# Fitting a minibinder to a DUF559 domain-containing protein

A leucine stood out from a helix near the start of the target chain, with a lysine just before it and an arginine and another lysine just after. This hydrophobic side chain in positively charged surroundings marked our site on a DUF559 domain-containing protein. Every structure and binding outcome that follows was predicted, and none was measured.

The target sequence: MFALHCKLRKLPEPDREYRFHPERRWRFDFAWPTKKVAIEVEGGTWTNGRHSRGNGFENDCEKYNEAAILGWTVLRFTTRQVKRGIAIDTVMRLFKTMEEAQ

The starting design, 64 residues long: MLTEVEKDLLNARKIHRELRAAKRRAARRHGPDSPAAQELQDMVDVAQVEVDRWKRLLRAERAQ

Predicted starting complex, target first:
Amino acid sequence: MFALHCKLRKLPEPDREYRFHPERRWRFDFAWPTKKVAIEVEGGTWTNGRHSRGNGFENDCEKYNEAAILGWTVLRFTTRQVKRGIAIDTVMRLFKTMEEAQ
Amino acid sequence: MLTEVEKDLLNARKIHRELRAAKRRAARRHGPDSPAAQELQDMVDVAQVEVDRWKRLLRAERAQ
């Protein structure tokens, strides 16, 4: 779904399942490594209320903190936000801001 | 010479046609209610929304 939105907006094709950390097996769902921009889609954001808060939540905190230390900008979206085009609109705004800051 | 909006509309229409064709093939092979056909239908719907958006932007550009 997100890759389709990239094609429709004529963005460079992102890398999928990108490993960003030298020691941990963490992956980003989508990445542009040359820009250090990554996209995470919560492919199970529908849960039994607050189940996403357990050990998975703590691991995610570690993952995103390490991504920030390594210089990544990580955007997180639900599957619904991807489908509705909110994710791609946000990415387009980010890329525009980065180009203007050069 | 095409404007950027016209180029984007043409790109979205091409992708929409390709997805419709892929959806028809999946529906014939696996059935119209199969997961493959339904996923492709969702993609067709997304591409249609994008085509409609570019049409609106093009009309607004030409009305200036």

That leucine was the target's Leu8, and the binder approached it with two helices. From the first, Ile15 lay against target Lys7 and Leu8, while Asp8 formed a salt bridge with target Lys10. From the second, Val46 rested on target Met1, Leu4 and His5, and Asp42 paired with target Lys83.

Edits were always made to the binder, and each candidate was built from and compared with the template, meaning the best design up to that point.

## Beside the target's Arg9 and Lys10

We began with Glu50Ala and Arg53Trp. Glu50 had touched target Leu8 and formed a salt bridge with Arg9, while Arg53 had sat close to that same positive charge. The candidate was expected to be a stronger binder and became the template. Ala50 kept the Leu8 contact, and Trp53 settled against target Arg9 and Met92, although binder Asn11 and Ile15 lost their hold on target Lys7. Trading charge repulsion for a broad aromatic face may have helped, but the two edits were not separated.

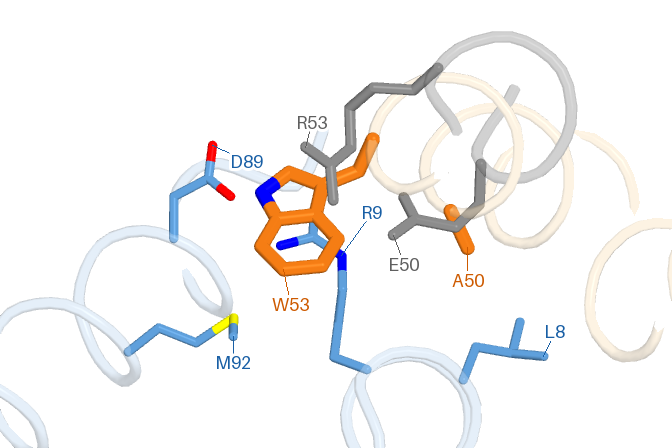
Glu50Ala and Arg53Trp near target Leu8, Arg9 and Met92, with old side chains in gray, new ones in orange and target residues in blue. In every panel, a dashed line is a polar contact in that particular model; some don't hold up in repeat predictions, and the text doesn't count them.

Next came Asp8His with Asn11Met. Asp8 had held its salt bridge to target Lys10, and Asn11 had only grazed Leu8 and Lys10. The pair was computed to be unfavorable. His8 still touched the lysine without the bridge, and Met11 found no lasting partner, so the added hydrophobic surface apparently bought nothing.

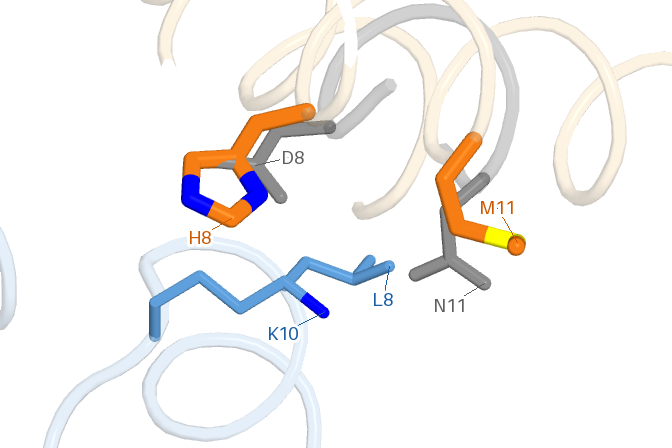
Asp8His and Asn11Met beside target Leu8 and Lys10.

Asp8Glu lengthened the acid facing target Lys10, and was combined with Val49Ser, at a valine that had leaned on target His5 and Arg84. Together they were expected to reduce affinity. Glu8 preserved the salt bridge, but Ser49 merely brushed target His5 and Arg9. The smaller, polar serine plausibly gave up useful packing.

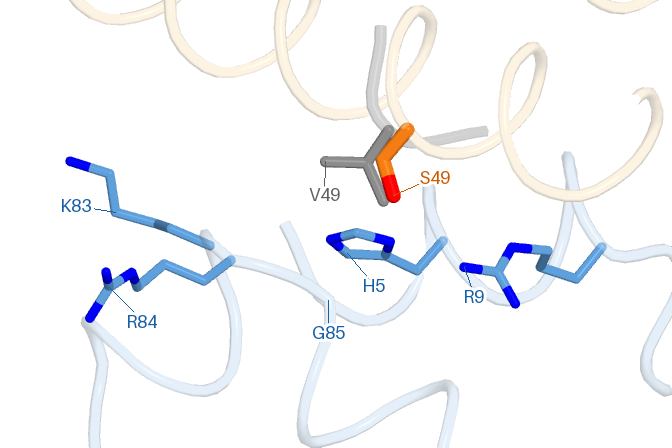
Val49Ser near target His5, Arg9 and Arg84.

## Around the target's Leu8

Ile15Gln changed a single residue, the isoleucine resting on target Leu8. It was computed to be strongly unfavorable, and the prediction no longer placed the binder with confidence. A polar amide was probably a poor cover for the leucine, since burying it costs hydrogen bonds to water.

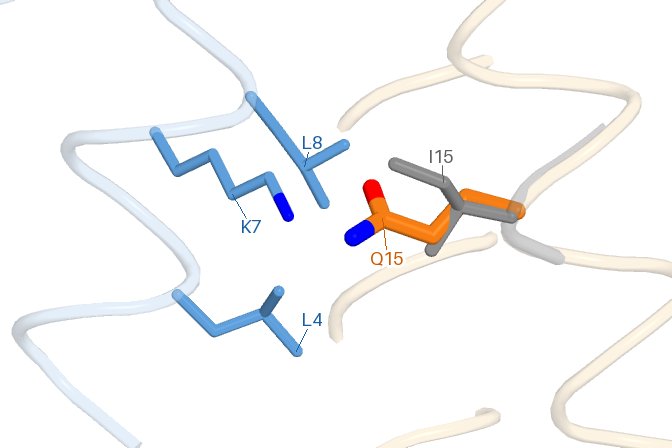
Ile15Gln overlaid on the template's pose, with target Leu4, Lys7 and Leu8.

Another candidate carried Asn11Gln and Ala50Phe. Asn11 had skimmed target Leu8 and Lys10, and Ala50 had sat directly against Leu8. A much weaker binder was expected, with no reliable docking arrangement. The phenyl ring may have been too large for the alanine's space, though Gln11 could have contributed.

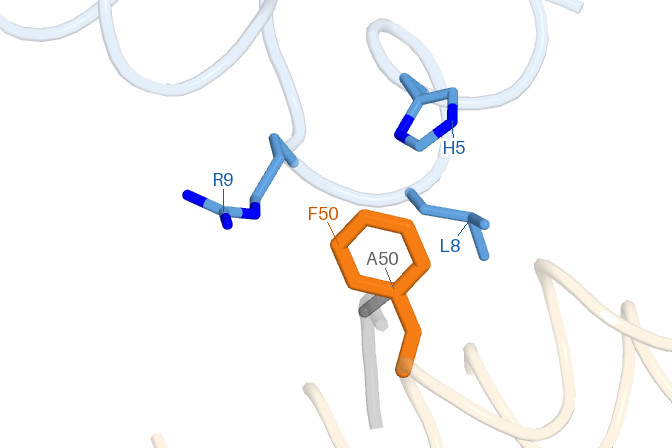
Ala50Phe among target His5, Leu8 and Arg9.

The same two positions on either side of target Leu8 then took charges, through Asn11Asp and Ala50Arg. This was expected to reduce affinity sharply, and the binder's placement was again uncertain. Arg50 would have brought both bulk and positive charge close to target Arg9, a reasonable suspect, although it was never tried alone.

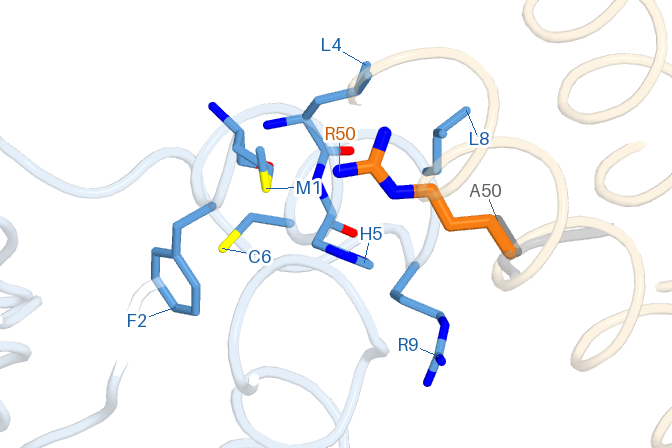
Ala50Arg overlaid on the template's pose, near target His5, Leu8 and Arg9.

## Along the second helix and its neighbors

Asp8Glu, Asp42Tyr and Trp54Tyr came as a set. Asp8 had paired with target Lys10, and Asp42 had touched target Met1 and paired with Lys83. Trp54 had lain over target Arg9 and Lys10 while hydrogen bonding to the backbone of Leu8. The set was computed to be highly unfavorable and yielded no trustworthy complex. Glu8 had been compatible with docking before, which pointed toward the tyrosines: one removed a charge pair, and the other replaced a hydrogen-bonding indole.

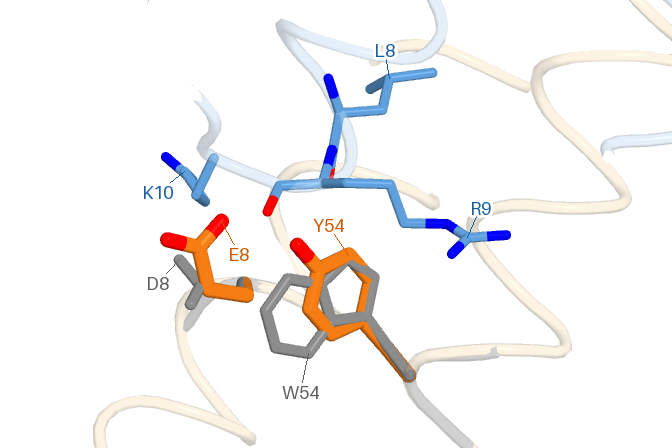
Trp54Tyr and Asp8Glu overlaid on the template's pose, beside target Leu8, Arg9 and Lys10.

Trp53Phe shrank the ring that covered target Arg9 and Met92. Expected affinity was essentially unchanged, and the template stayed. Phe53 reached both residues, although binder Trp54 slipped off target Lys10. The smaller aromatic face evidently served about as well.

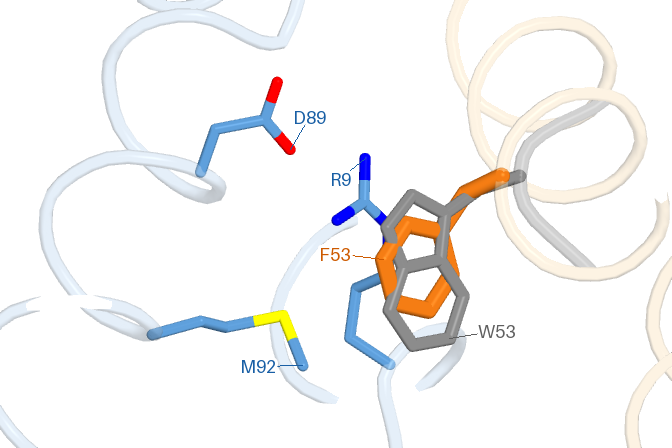
Trp53Phe with target Arg9, Asp89 and Met92.

Ile15Leu reshaped the side chain on target Leu8, alongside Asp45Val at a position with no consistent target contact. This candidate was expected to be a weaker binder. Leu15 still met Leu8, and Val45 came just within reach of target Lys83. The contacts did not explain the decline; altered branching or the loss of an acid near a basic surface could each have mattered.

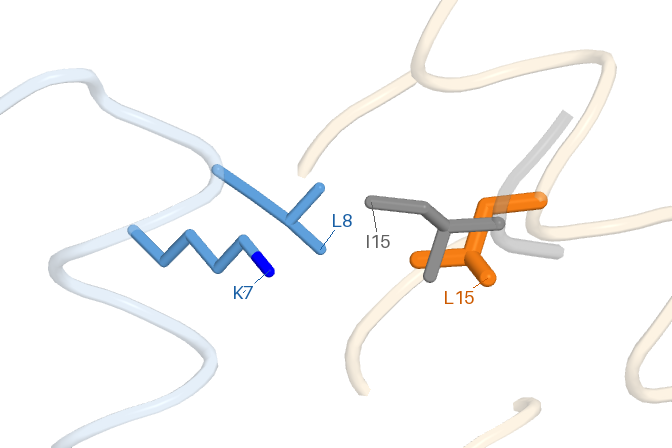
Ile15Leu next to target Lys7 and Leu8.

Val46Leu added one carbon to the residue nestled among target Met1, Leu4 and His5. The edit was computed to be severely unfavorable, leaving no dependable binding mode. Because both side chains are hydrophobic, shape was the likely cause: leucine reaches farther, and valine may already have filled the space.

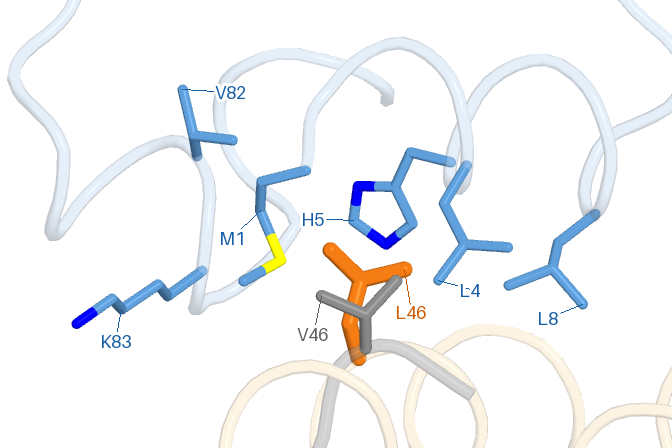
Val46Leu among target Met1, Leu4, His5 and Leu8.

Leu19Ala and Asp45Ala trimmed two peripheral residues. Leu19 had made glancing contact with target Leu4, and Asp45 had no regular partner. The edits were expected to reduce affinity. Neither alanine engaged the target, so little changed in the contacts. Both candidates lacking Asp45 had now fallen behind, hinting at a longer-range electrostatic role, though each carried a second edit.

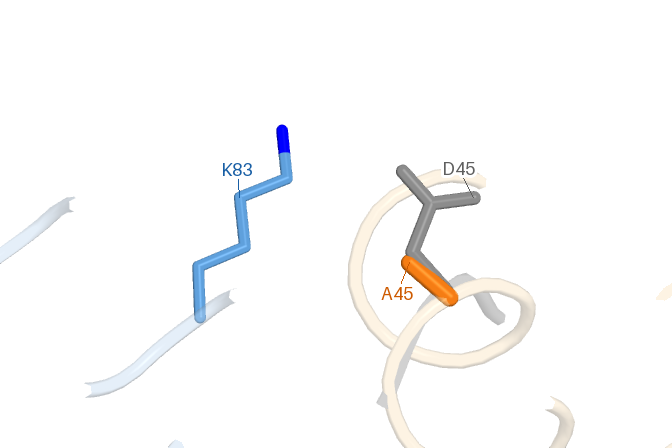
Asp45Ala near target Lys83.

## The first helix and the rings across from it

Ile15Arg put a long, charged side chain where isoleucine had covered target Leu8. A far weaker binder was expected, and no convincing pose emerged. As with glutamine, the likely problem was a polar group at a hydrophobic contact, here with target Lys7 nearby to repel it.

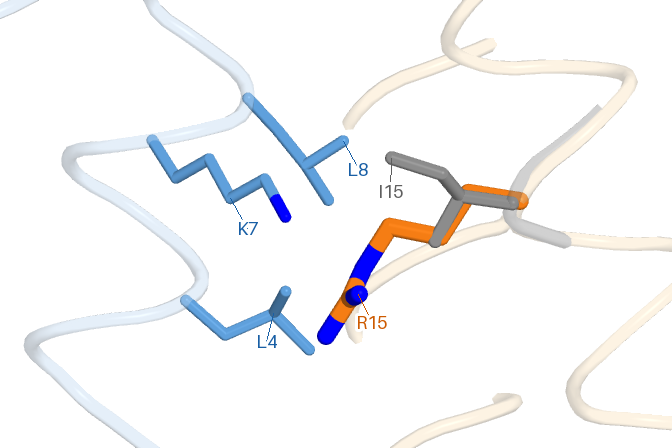
Ile15Arg overlaid on the template's pose, with target Leu4, Lys7 and Leu8.

Asp8Tyr, Trp53Asn and Trp54Met rearranged one end of the interface. The old residues had supplied the salt bridge to target Lys10, packing on Arg9, Lys10 and Met92, and the hydrogen bond to Leu8's backbone. Expected affinity stayed about level, so the template was retained. Asn53 and Met54 made no stable contacts, but Tyr8 spread across target Arg9 and Lys10. Binder Asn11 and Ile15 regained target Lys7, and binder Leu19 closed on target Leu4. These first-helix gains may have offset the lost rings and two other contacts shed by the second helix.

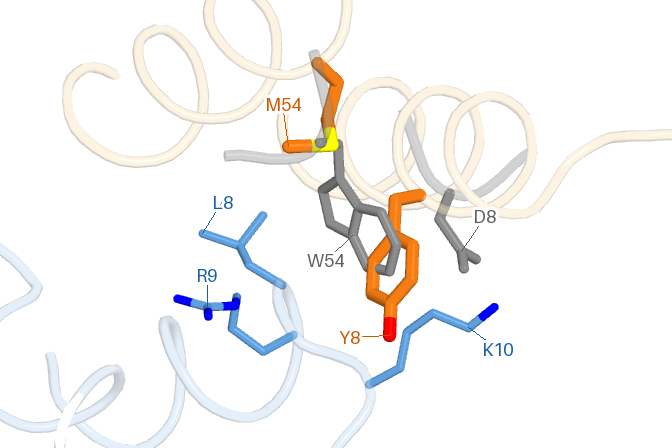
Asp8Tyr and Trp54Met beside target Leu8, Arg9 and Lys10.

Asp8Asn turned the acid that had paired with target Lys10 into a neutral amide of similar size. It was expected to enhance affinity, and this candidate became the template. Asn8 still lay against the lysine, but the salt bridge was gone, as was binder Trp54's contact with it. The contacts offered no explanation for the gain. Exposed salt bridges often contribute little, and this one appeared dispensable.

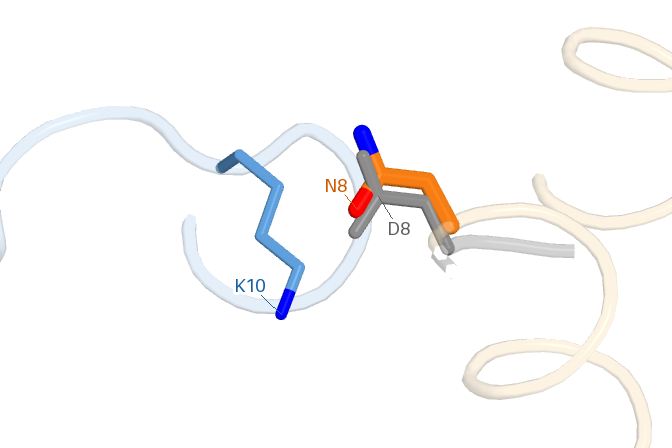
Asp8Asn facing target Lys10.

Asn8Tyr, Ile15Arg and Trp54Leu followed. Asn8 had touched target Lys10, Ile15 had covered Leu8, and Trp54 had bonded to Leu8's backbone while resting on Arg9. The combination was computed to be very unfavorable, and the binder could not be positioned reliably. Arg15 had done as much on its own, so little could be learned about the other two edits.

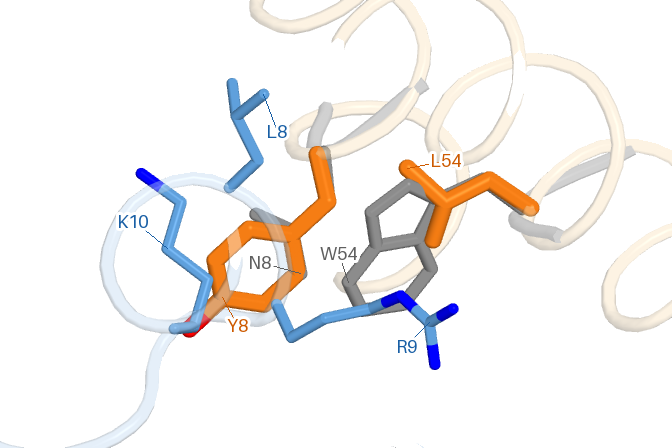
Trp54Leu and Asn8Tyr overlaid on the template's pose, near target Leu8, Arg9 and Lys10.

## Toward the target's His5, Arg84 and Leu4

Asn11Trp, Val49Tyr and Trp53Asp were tried together. Asn11 had lightly touched target Leu8 and Lys10, Val49 had met His5, and Trp53 had covered Arg9 and Met92. They were expected to reduce affinity greatly. Yet the model had new contacts: Trp11 on target Lys7, Leu8 and Lys10, Tyr49 on Arg84, and a salt bridge from Asp53 to Arg9. Perhaps the new rings fitted awkwardly or losing the Met92 contact was costly in this setting, but the contacts alone did not account for so large a drop.

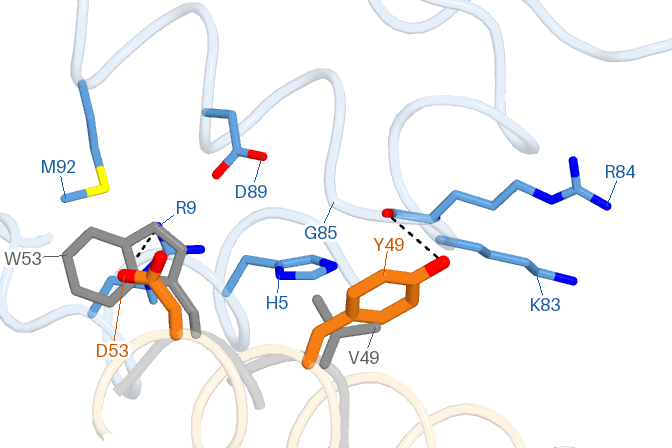
Val49Tyr and Trp53Asp near target His5, Arg9, Arg84 and Met92.

His16Gln and Leu40Lys altered two residues with no sustained target contact, while Val49Ile enlarged the one against target His5. The result was expected to be a stronger binder and took over as the template. Ile49 now leaned on target Arg84, binder Ile15 picked up target Lys7, and binder Trp54 recovered target Lys10. Gln16 and Lys40 remained out of contact. A modestly larger hydrophobic group may have seated the binder better, though the other two edits could have acted through the fold.

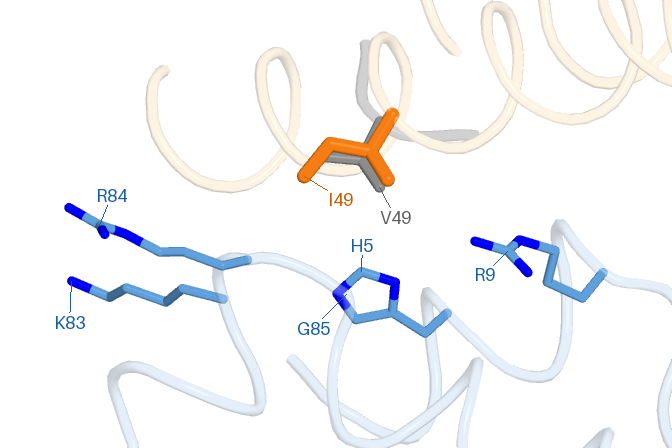
Val49Ile near target His5, Lys83 and Arg84.

Lys14Arg changed a residue that had not engaged the target, and Met43Leu one that had rested on target Leu4. The pair was computed to be roughly neutral and was not carried forward. Leu43 kept the Leu4 contact and Arg14 stayed free, while binder Ile15 lost target Lys7. Either hydrophobic side chain seemed adequate at position 43.

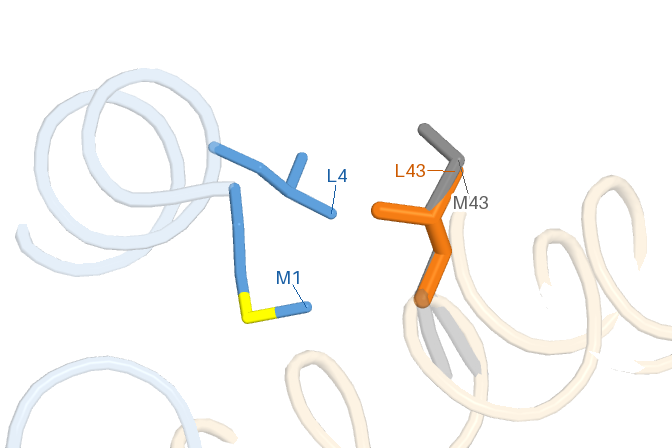
Met43Leu beside target Met1 and Leu4.

Asn8Glu and Ala50Glu introduced acids where neutral residues had touched target Lys10 and Leu8, respectively. A weaker binder was expected. Glu8 nevertheless formed a salt bridge with target Lys10, while Glu50 paired with Arg9 and hydrogen bonded to His5. Binder Ile15 again lost target Lys7. The cost of stripping water from the acids, particularly beside the leucine, may have outweighed the new charge pairs.

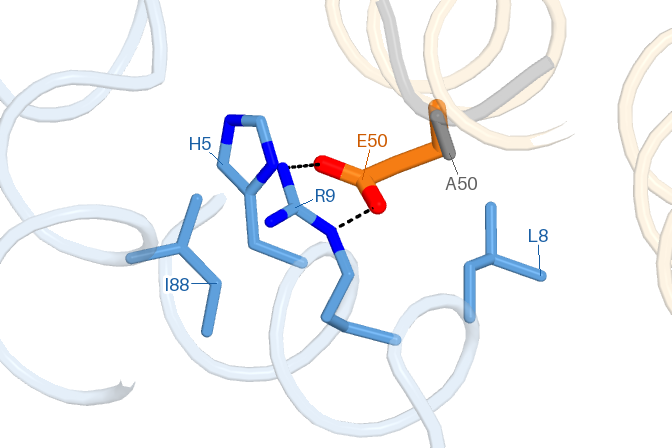
Ala50Glu among target His5, Leu8 and Arg9.

## The whole interface

The best design was the template established by His16Gln, Leu40Lys and Val49Ile, which also carried Glu50Ala, Arg53Trp and Asp8Asn. It was expected to be a much stronger binder than the starting design, and its interface was predicted with confidence.

Its sequence: MLTEVEKNLLNARKIQRELRAAKRRAARRHGPDSPAAQEKQDMVDVAQIAVDWWKRLLRAERAQ

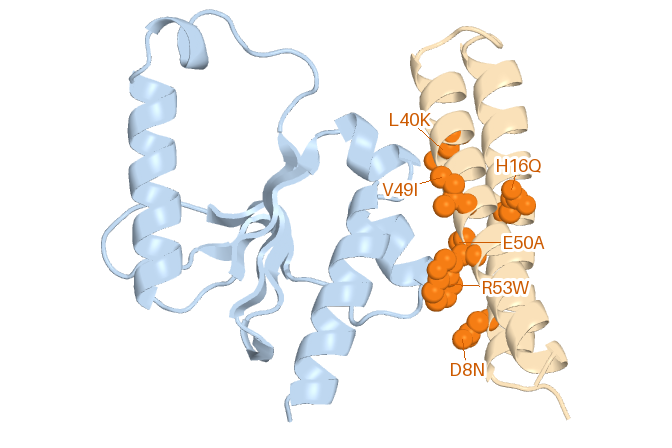
The final complex, with the target in pale blue, the binder in pale orange and side chains that differ from the start as orange spheres.

So what did this target want? Above all, the predictions favored closely fitted hydrophobic residues along its first helix. Binder Ile15 covered target Lys7 and Leu8, and Val46 fitted among Met1, Leu4 and His5. Glutamine or arginine at binder position 15, or even leucine at 46, was enough to lose the predicted pose. Ala50 completed the cover on target Leu8, and every candidate that enlarged it fared worse, always alongside another edit.

Around that core, the predictions favored a medium-sized hydrophobic residue at binder position 49, toward target Arg84, and accepted methionine or leucine at 43, against target Leu4. Tryptophan or phenylalanine suited position 53, over target Arg9 and Met92, while Trp54 added a hydrogen bond to the target backbone. Both rings could be given up in one candidate, where Tyr8 and other first-helix contacts appeared to compensate.

Despite the site's positive charge, the predictions favored neutral asparagine over aspartate at binder position 8, facing target Lys10. The best design kept Asp42 paired with target Lys83, and retained Asp45 nearby. The changes to avoid, by these predictions, were polar groups or extra bulk in the hydrophobic core, and acids added on the assumption that another salt bridge must help.